Nanobody variants against a UspA domain-containing protein

The target is a UspA domain-containing protein from Actinomycetes: MSEHDEVPTEQVSGGLVVGHDGSQASGRAVTWAAGLAARLQVTLHVLRAWSLTNAPKPAGMAPGYVPPRADFEEAVREALFADLARLDLPPTCTVRLHVAHGQSSSRLLELAQGAEMLVVGSRGAGGFHGLGFGSTADQVVRYSPCPVVVVPTEKR

The starting nanobody, numbered sequentially along its chain: QVQLVESGGGLVQPGGSLRLSCAASGFTFSDYYMNWVRQPPGKGLEWVSDINPDGSDTTYADSVEGRFTIIRDNDKKMVYLQMTSLKTEDTAVYYCARGIRVEIGGGSRRILEYEGQGTQVTVSS

Here is the predicted structure of the unmutated complex.
Amino acid sequence: MSEHDEVPTEQVSGGLVVGHDGSQASGRAVTWAAGLAARLQVTLHVLRAWSLTNAPKPAGMAPGYVPPRADFEEAVREALFADLARLDLPPTCTVRLHVAHGQSSSRLLELAQGAEMLVVGSRGAGGFHGLGFGSTADQVVRYSPCPVVVVPTEKR
Amino acid sequence: QVQLVESGGGLVQPGGSLRLSCAASGFTFSDYYMNWVRQPPGKGLEWVSDINPDGSDTTYADSVEGRFTIIRDNDKKMVYLQMTSLKTEDTAVYYCARGIRVEIGGGSRRILEYEGQGTQVTVSS
């Protein structure tokens, strides 16, 4: 069962795609995208990409034992849901969550192949300090199959 | 401000019936899923039922399906829980909650907000 959730095998059909990596910037991007998706009456697809280096530690992890990928996926899914529950999402917004193993820009671009818009924060949890975009935003802006909105890190 | 006021609880015998009410104010009621949750003595909260914004889709926990019916009246901003065939295991404080249903990997999860004091239901012989 969980094996079908390890790698996205499909793209969305319409709607908005937004990435969430646990950072405040990505939370702002999700909140912004949810407001728009509700007004457009389309689905908001929220993606969290994960790797063994950044995933939450699943139950049963110990020295000498690495749990199955399905346990990591479930831990990521729970963390994503908990993060979303703290956001002020419009009640009329239809939300679908996706978790995917791999690099965030690659997974977002794959998921967004059928989307109307791809939304990202300008920085992520592991982004550069300074004036430039984070690596995910930079890749998405360059290669997105659909219009991109970059939500800034600070708003007045 | 969001307000949810539960009422209609009481003491009943096993096999009996009760109807709980929840009066809502301070938000656009017809935009939200409405939910009933309960807290049995000495236990955590347990989700019971939800109903979508227009009332066309209802979902129940396995333990209450077939015995409980959730109903909403958007004009009056009311949610009801019609309980029949009550069992001692149904003893709990019942709360209504507004919420959002989120789709996750073949299932649904709920983001719920609780505001009221709840209403006590006691089923005992």
């Amino acid at each position: 069962m969980s094996e079908h959730d390890e790698v996205p095998t499909e793209q969305v059909s319409g709607g908005l795609v937004v990435g969430h990596d646990g950072s405040q910037a990505s939370g702002r991007a999700v909140t912004w995208a949810a407001g728009l998706a509700a007004r457009l009456q389309v689905t908001l697809h929220v993606l969290r990409a994960w790797s063994l280096t950044n995933a939450p530690k699943p139950a049963g992890m110990a020295p000498g034992y690495v749990p199955p990928r399905a346990d990591f996926e479930e831990a990521v899914r729970e963390a994503l849901f908990a993060d979303l529950a703290r956001l002020d999402l419009p009640p009329t917004c239809t939300v679908r969550l996706h978790v995917a193993h791999g690099q965030s820009s690659s997974r977002l671009l794959e998921l967004a192949q059928g989307a109307e818009m791809l939304v990202v924060g300008s920085r992520g949890a592991g982004g550069f300090h300074g004036l430039g975009f984070g690596s995910t935003a930079d890749q998405v802006v360059r290669y997105s199959p659909c219009p991109v909105v970059v939500v800034p890190t600070e708003k007045r | 401000q969001v307000q949810l006021v539960e009422s209609g609880g009481g003491l009943v015998q096993p096999g009996g019936s009760l109807r709980l009410s929840c009066a809502a104010s301070g938000f656009t009621f017809s935009d939200y899923y409405m939910n009933w949750v309960r807290q049995p003595p000495g236990k955590g909260l347990e989700w019971v039922s939800d109903i979508n914004p227009d009332g066309s889709d209802t979902t129940y926990a396995d333990s209450v399906e077939g015995r409980f019916t959730i109903i909403r009246d958007n004009d009056k901003k009311m949610v009801y829980l019609q309980m029949t065939s009550l069992k001692t295991e149904d003893t709990a404080v019942y709360y209504c909650a507004r919420g959002i249903r989120v789709e996750i990997g073949g299932g649904s999860r709920r983001i719920l907000e609780y505001e009221g004091q709840g209403t006590q239901v006691t089923v005992s012989s």

Nothing here is measured in a lab: both the structures and the effects of the mutations are computed predictions.

Q: What happens on mutating proline 53 to lysine, in the binder's CDR2 loop?

A: The mutation is expected to hurt, so the starting design remains the parent sequence. Neither version can be placed reliably on the target, leaving no contacts to explain the loss.

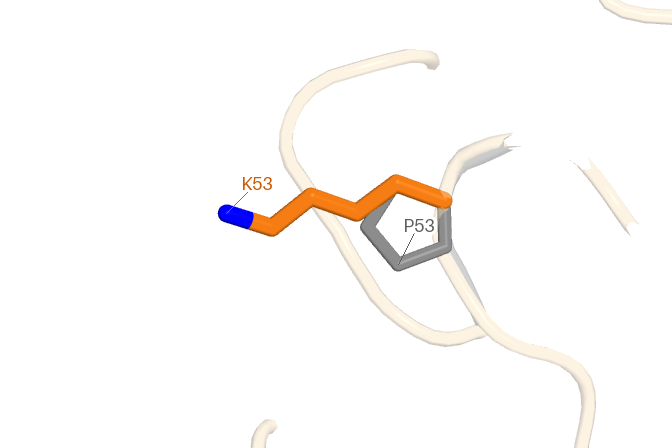
Proline 53 to lysine, with the old binder overlaid on the new pose and no target residue near enough to draw; close-ups show old side chains in gray, new ones in orange and target residues in blue. Throughout, dashed lines are the polar contacts of just the one model drawn; a bond that most other predictions lack is treated as absent in the text.

Q: How does glutamate 103 to valine fare, in the binder's long CDR3 loop?

A: It underperforms in silico and is dropped. A negative charge gives way to a small branched hydrocarbon, but with both placements uncertain, the cause is unknown.

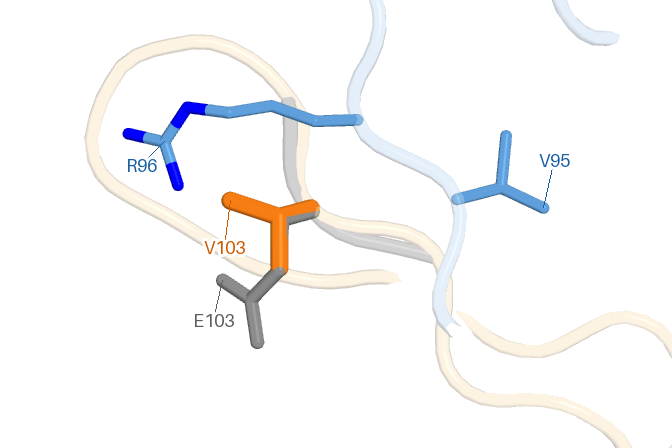
Glutamate 103 to valine, with target Val95 and Arg96.

Q: What about arginine 110 to asparagine, further along CDR3?

A: This is a predicted loss. The side chain becomes shorter and neutral, and there is still no dependable complex to interpret.

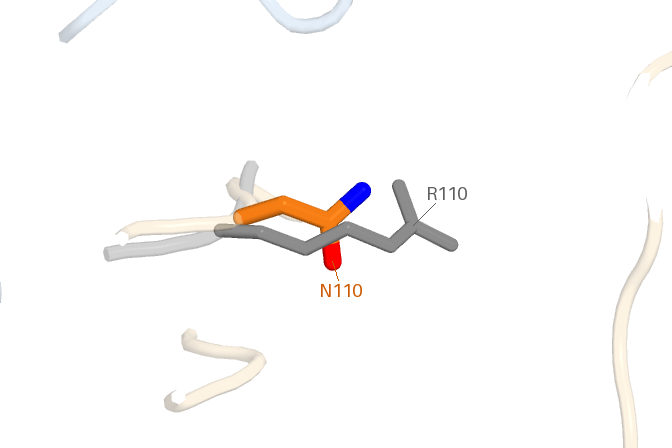
Arginine 110 to asparagine, with the old binder overlaid on the new pose and no target residue in range.

Q: What comes of pairing aspartate 31 to lysine, in CDR1, with arginine 109 to leucine, in CDR3?

A: The variant is less likely to bind, by the model. One mutation reverses a charge and the other removes one, but their effects cannot be separated, and the binding site stays unresolved.

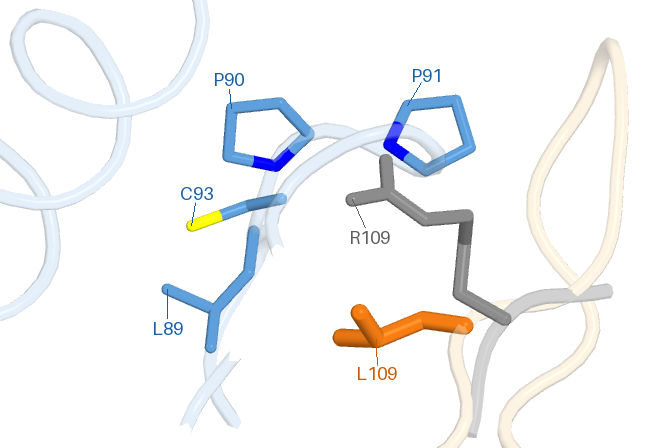
Arginine 109 to leucine, with the old binder overlaid on the new pose, beside target Leu89, Pro90, Pro91 and Cys93.

Q: And aspartate 31 to valine with arginine 109 to methionine?

A: This pair is predicted to be damaging too. Both charged positions become nonpolar, again without trustworthy contacts to show why that matters.

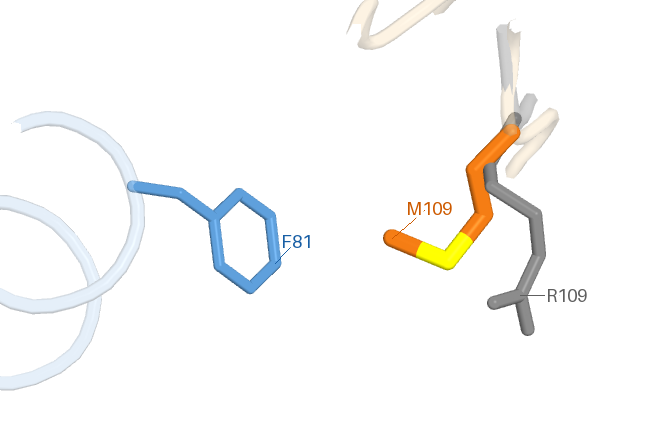
Arginine 109 to methionine, with the old binder overlaid on the new pose, beside target Phe81.

Q: What is the effect of tyrosine 32 to phenylalanine, in CDR1, together with arginine 110 to lysine?

A: The round brings a predicted loss, and the parent sequence is still the starting design. The aromatic ring and the positive charge are both conserved, and the uncertain structures offer no explanation.

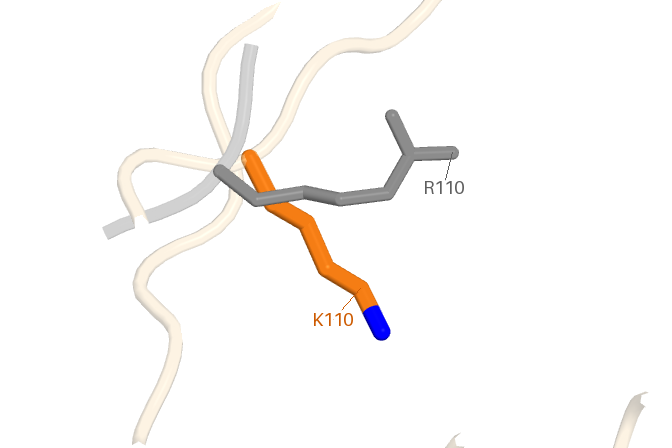
Arginine 110 to lysine, with no target residue near enough to draw.

Q: How does isoleucine 104 to tyrosine, in CDR3, compare?

A: It is expected to help and enters the parent sequence. The nanobody now has a credible position on the target, with its Tyr104 resting against Arg77 in a target helix. An aromatic ring can lie along an arginine's long chain or flat charged tip, which may help anchor the loop.

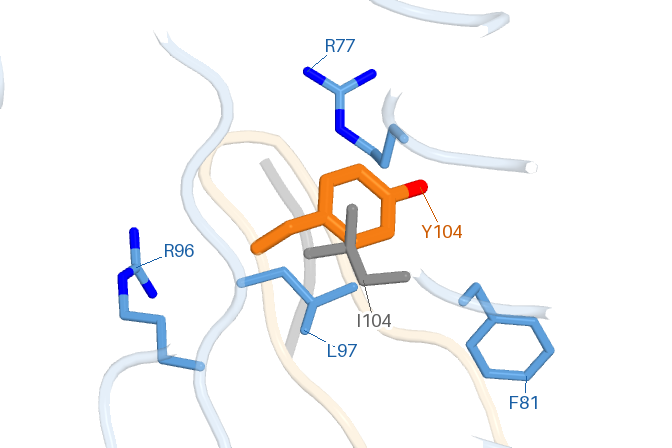
Isoleucine 104 to tyrosine, with target Arg77, Phe81, Arg96 and Leu97.

Q: What follows from isoleucine 100 to lysine, near the start of CDR3?

A: A predicted gain, which is carried forward. Binder Ile100 lies against Leu89 and Pro91 in a target loop. Lysine keeps the Pro91 contact and hydrogen bonds to the Leu89 backbone, plausibly because it combines a hydrocarbon stem with a polar tip. Elsewhere, binder Glu103 comes to rest on target Arg96, and binder Gly105 forms a backbone hydrogen bond to that arginine, so the benefit may be spread along CDR3.

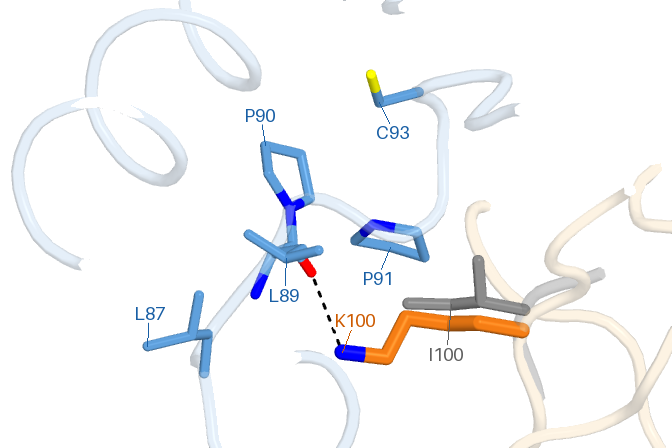
Isoleucine 100 to lysine, with target Leu87, Leu89, Pro90, Pro91 and Cys93.

Q: What happens with proline 53 to glutamine plus glycine 105 to tyrosine?

A: The pair outperforms in silico, and both join the parent sequence. Binder Pro53 has no consistent target contact, whereas Gln53 grazes target Pro91 and Thr92. Binder Tyr105 only brushes target Glu10 and Arg96, and the glycine's hydrogen bond is gone.

The firmer new contacts lie elsewhere. Binder Lys100 gains a salt bridge to target Asp88, and binder Val102 meets target Phe81, although binder Tyr104 loses touch with target Leu97. The loop may be settling differently, but neither mutation can be credited alone.

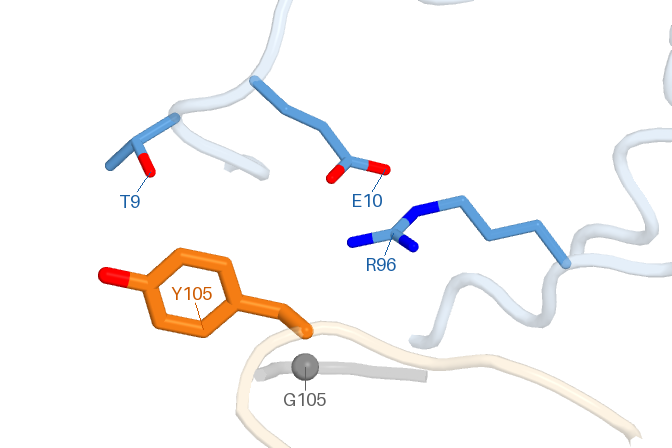
Glycine 105 to tyrosine, with target Thr9, Glu10 and Arg96.

Q: What about tyrosine 105 to tryptophan with arginine 109 to asparagine?

A: This is a large predicted loss, and neither is kept. In the parent sequence, Tyr105 makes only glancing contact, while Arg109 forms a salt bridge with target Glu78 and leans on target Phe81. The variant has no reliable placement. Asparagine lacks arginine's charge and reach, which is one possible cause, though the bulkier tryptophan could also contribute.

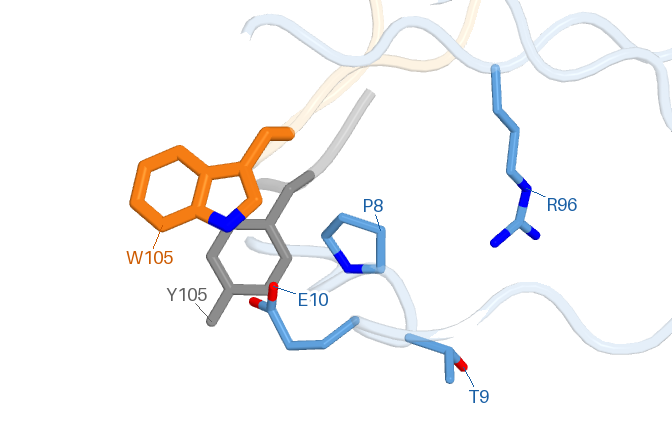
Tyrosine 105 to tryptophan, with target Pro8, Thr9, Glu10 and Arg96.

Q: How does the binder respond to glutamine 53 to methionine and isoleucine 111 to valine?

A: It is far less likely to bind, by the model, so the parent sequence stands. Binder Ile111 normally sits against Phe81 and Ala85 on the target helix, but the variant's whole position is uncertain. Valine may be too short to cover that patch, and methionine removes a polar group near target Pro91 and Thr92. Either could matter.

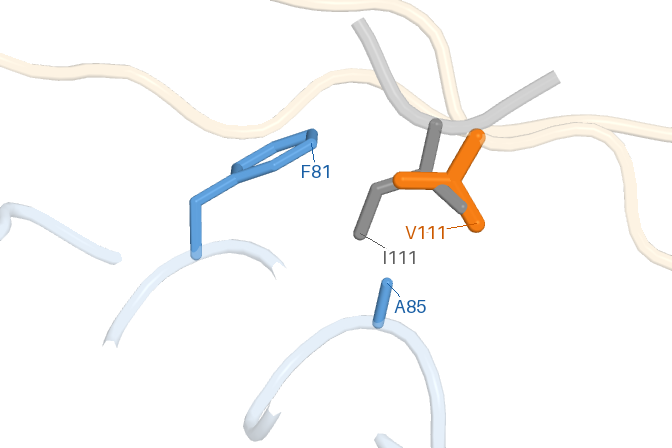
Isoleucine 111 to valine, with target Phe81 and Ala85.

Q: What does arginine 110 to tyrosine do?

A: It is predicted to be severely damaging and is discarded. Binder Arg110 only skims target Phe81, yet replacing it leaves no convincing complex. So light a contact does not explain the result; the arginine might instead support the loop's shape or charge balance.

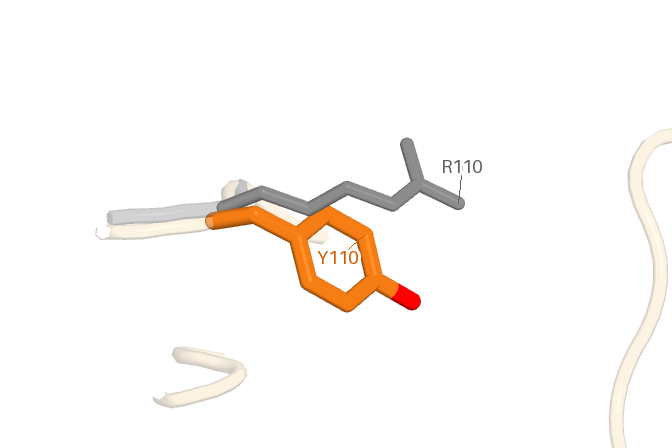
Arginine 110 to tyrosine, with no target residue within drawing range.

Q: What comes of aspartate 31 to threonine alongside tyrosine 104 to phenylalanine?

A: Together they are expected to hurt, and both are left behind. Binder Asp31 touches target Pro91 and Thr92, while threonine reaches only Thr92. Binder Phe104 still lies against target Arg77, so that contact does not require the tyrosine hydroxyl. The salt bridge from binder Lys100 to target Asp88 also disappears. A looser hold around the target loop may explain the loss, but the round does not isolate either mutation.

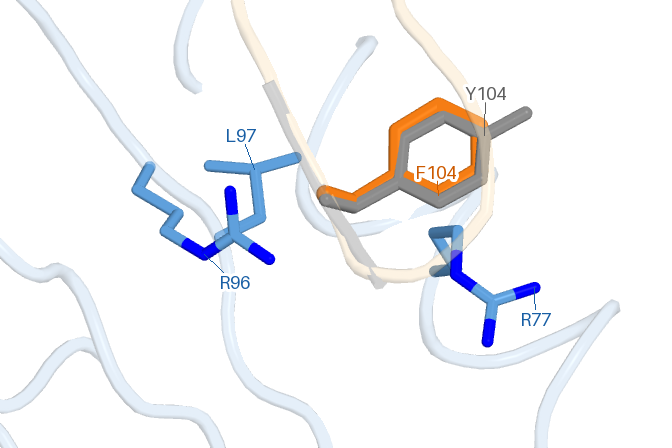
Tyrosine 104 to phenylalanine, with target Arg77, Arg96 and Leu97.

Q: How do lysine 100 to isoleucine and glutamate 103 to tryptophan fare together?

A: They are predicted to be advantageous and become part of the parent sequence. Binder position 100 gives up its salt bridge to target Asp88 and its hydrogen bond, returning to nonpolar contact with target Leu89 and Pro91. Binder Trp103, like the glutamate, forms backbone-to-backbone hydrogen bonds with Val95 and Leu97 in a target strand and rests on Arg96 between them.

The broad indole ring may cover that arginine better, something the small valine tried earlier could not offer. Still, position 103 keeps the same partners, and isoleucine previously trailed lysine at 100, so the gain can be assigned only to the combination.

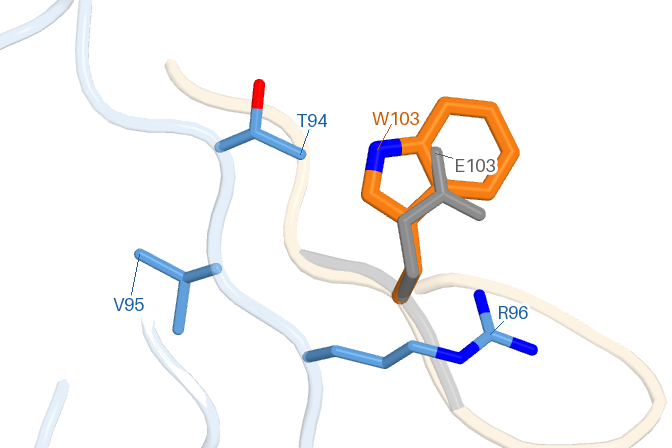
Glutamate 103 to tryptophan, with target Thr94, Val95 and Arg96.

Q: What is the effect of valine 102 to glycine?

A: The variant underperforms badly in silico and is not kept. Binder Val102 nestles among target Phe81, Val95 and Leu97, where helix meets strand. With glycine, no dependable placement remains. Losing the side chain probably uncovers this hydrophobic patch, and the added flexibility may loosen the backbone pairing next door.

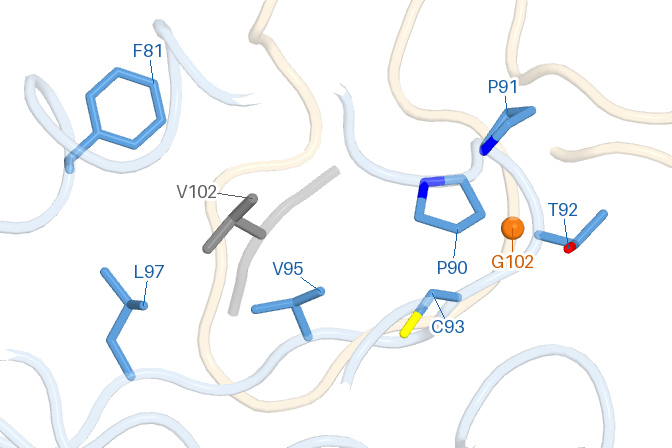
Valine 102 to glycine, with the variant overlaid on the earlier pose, among target residues including Phe81, Val95 and Leu97.

The best design overall comes from the round pairing Ile100 with Trp103: QVQLVESGGGLVQPGGSLRLSCAASGFTFSDYYMNWVRQPPGKGLEWVSDINQDGSDTTYADSVEGRFTIIRDNDKKMVYLQMTSLKTEDTAVYYCARGIRVWYYGGSRRILEYEGQGTQVTVSS

By the model, it is far more likely to bind than the start, and its interface is confidently predicted. It carries proline 53 to glutamine, glutamate 103 to tryptophan, isoleucine 104 to tyrosine and glycine 105 to tyrosine, with position 100 back at its original isoleucine.

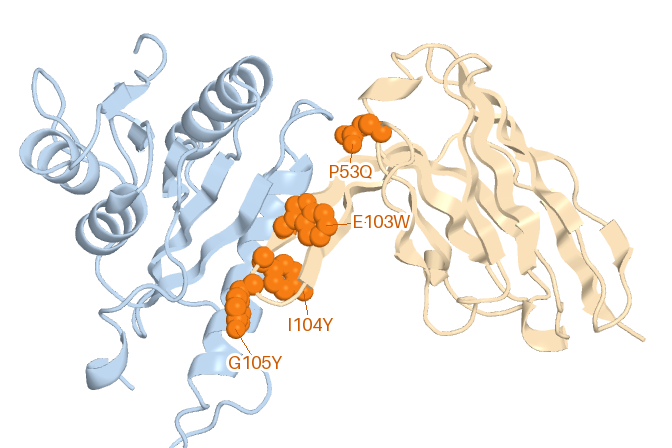
The whole final complex, with the target pale blue, the binder pale orange and side chains that differ from the start as orange spheres.

For this target, the predictions favor a CDR3 that pairs its backbone with the strand at Val95 and Leu97 and covers the neighboring hydrophobic surface. Branched nonpolar side chains suit that surface: binder Val102 against target Phe81, Val95 and Leu97, and binder Ile111 against target Phe81 and Ala85. Aromatic rings suit the target's arginines, with Trp103 on Arg96 and Tyr104 on Arg77 as well as Leu97. The binder's long Arg109 adds further cover for Phe81.

Target Pro91 is a second focus. Binder Asp31, Tyr32 and Ile100 gather around it, and binder Gln53 hydrogen bonds to its backbone. Position 100 can take isoleucine or lysine, depending on the accompanying residues.

The predictions argue most clearly against glycine at binder position 102 and against replacing Arg110, despite its minimal contact. They also favor keeping Asp31, Arg109 and Ile111, although that evidence comes only from paired mutations.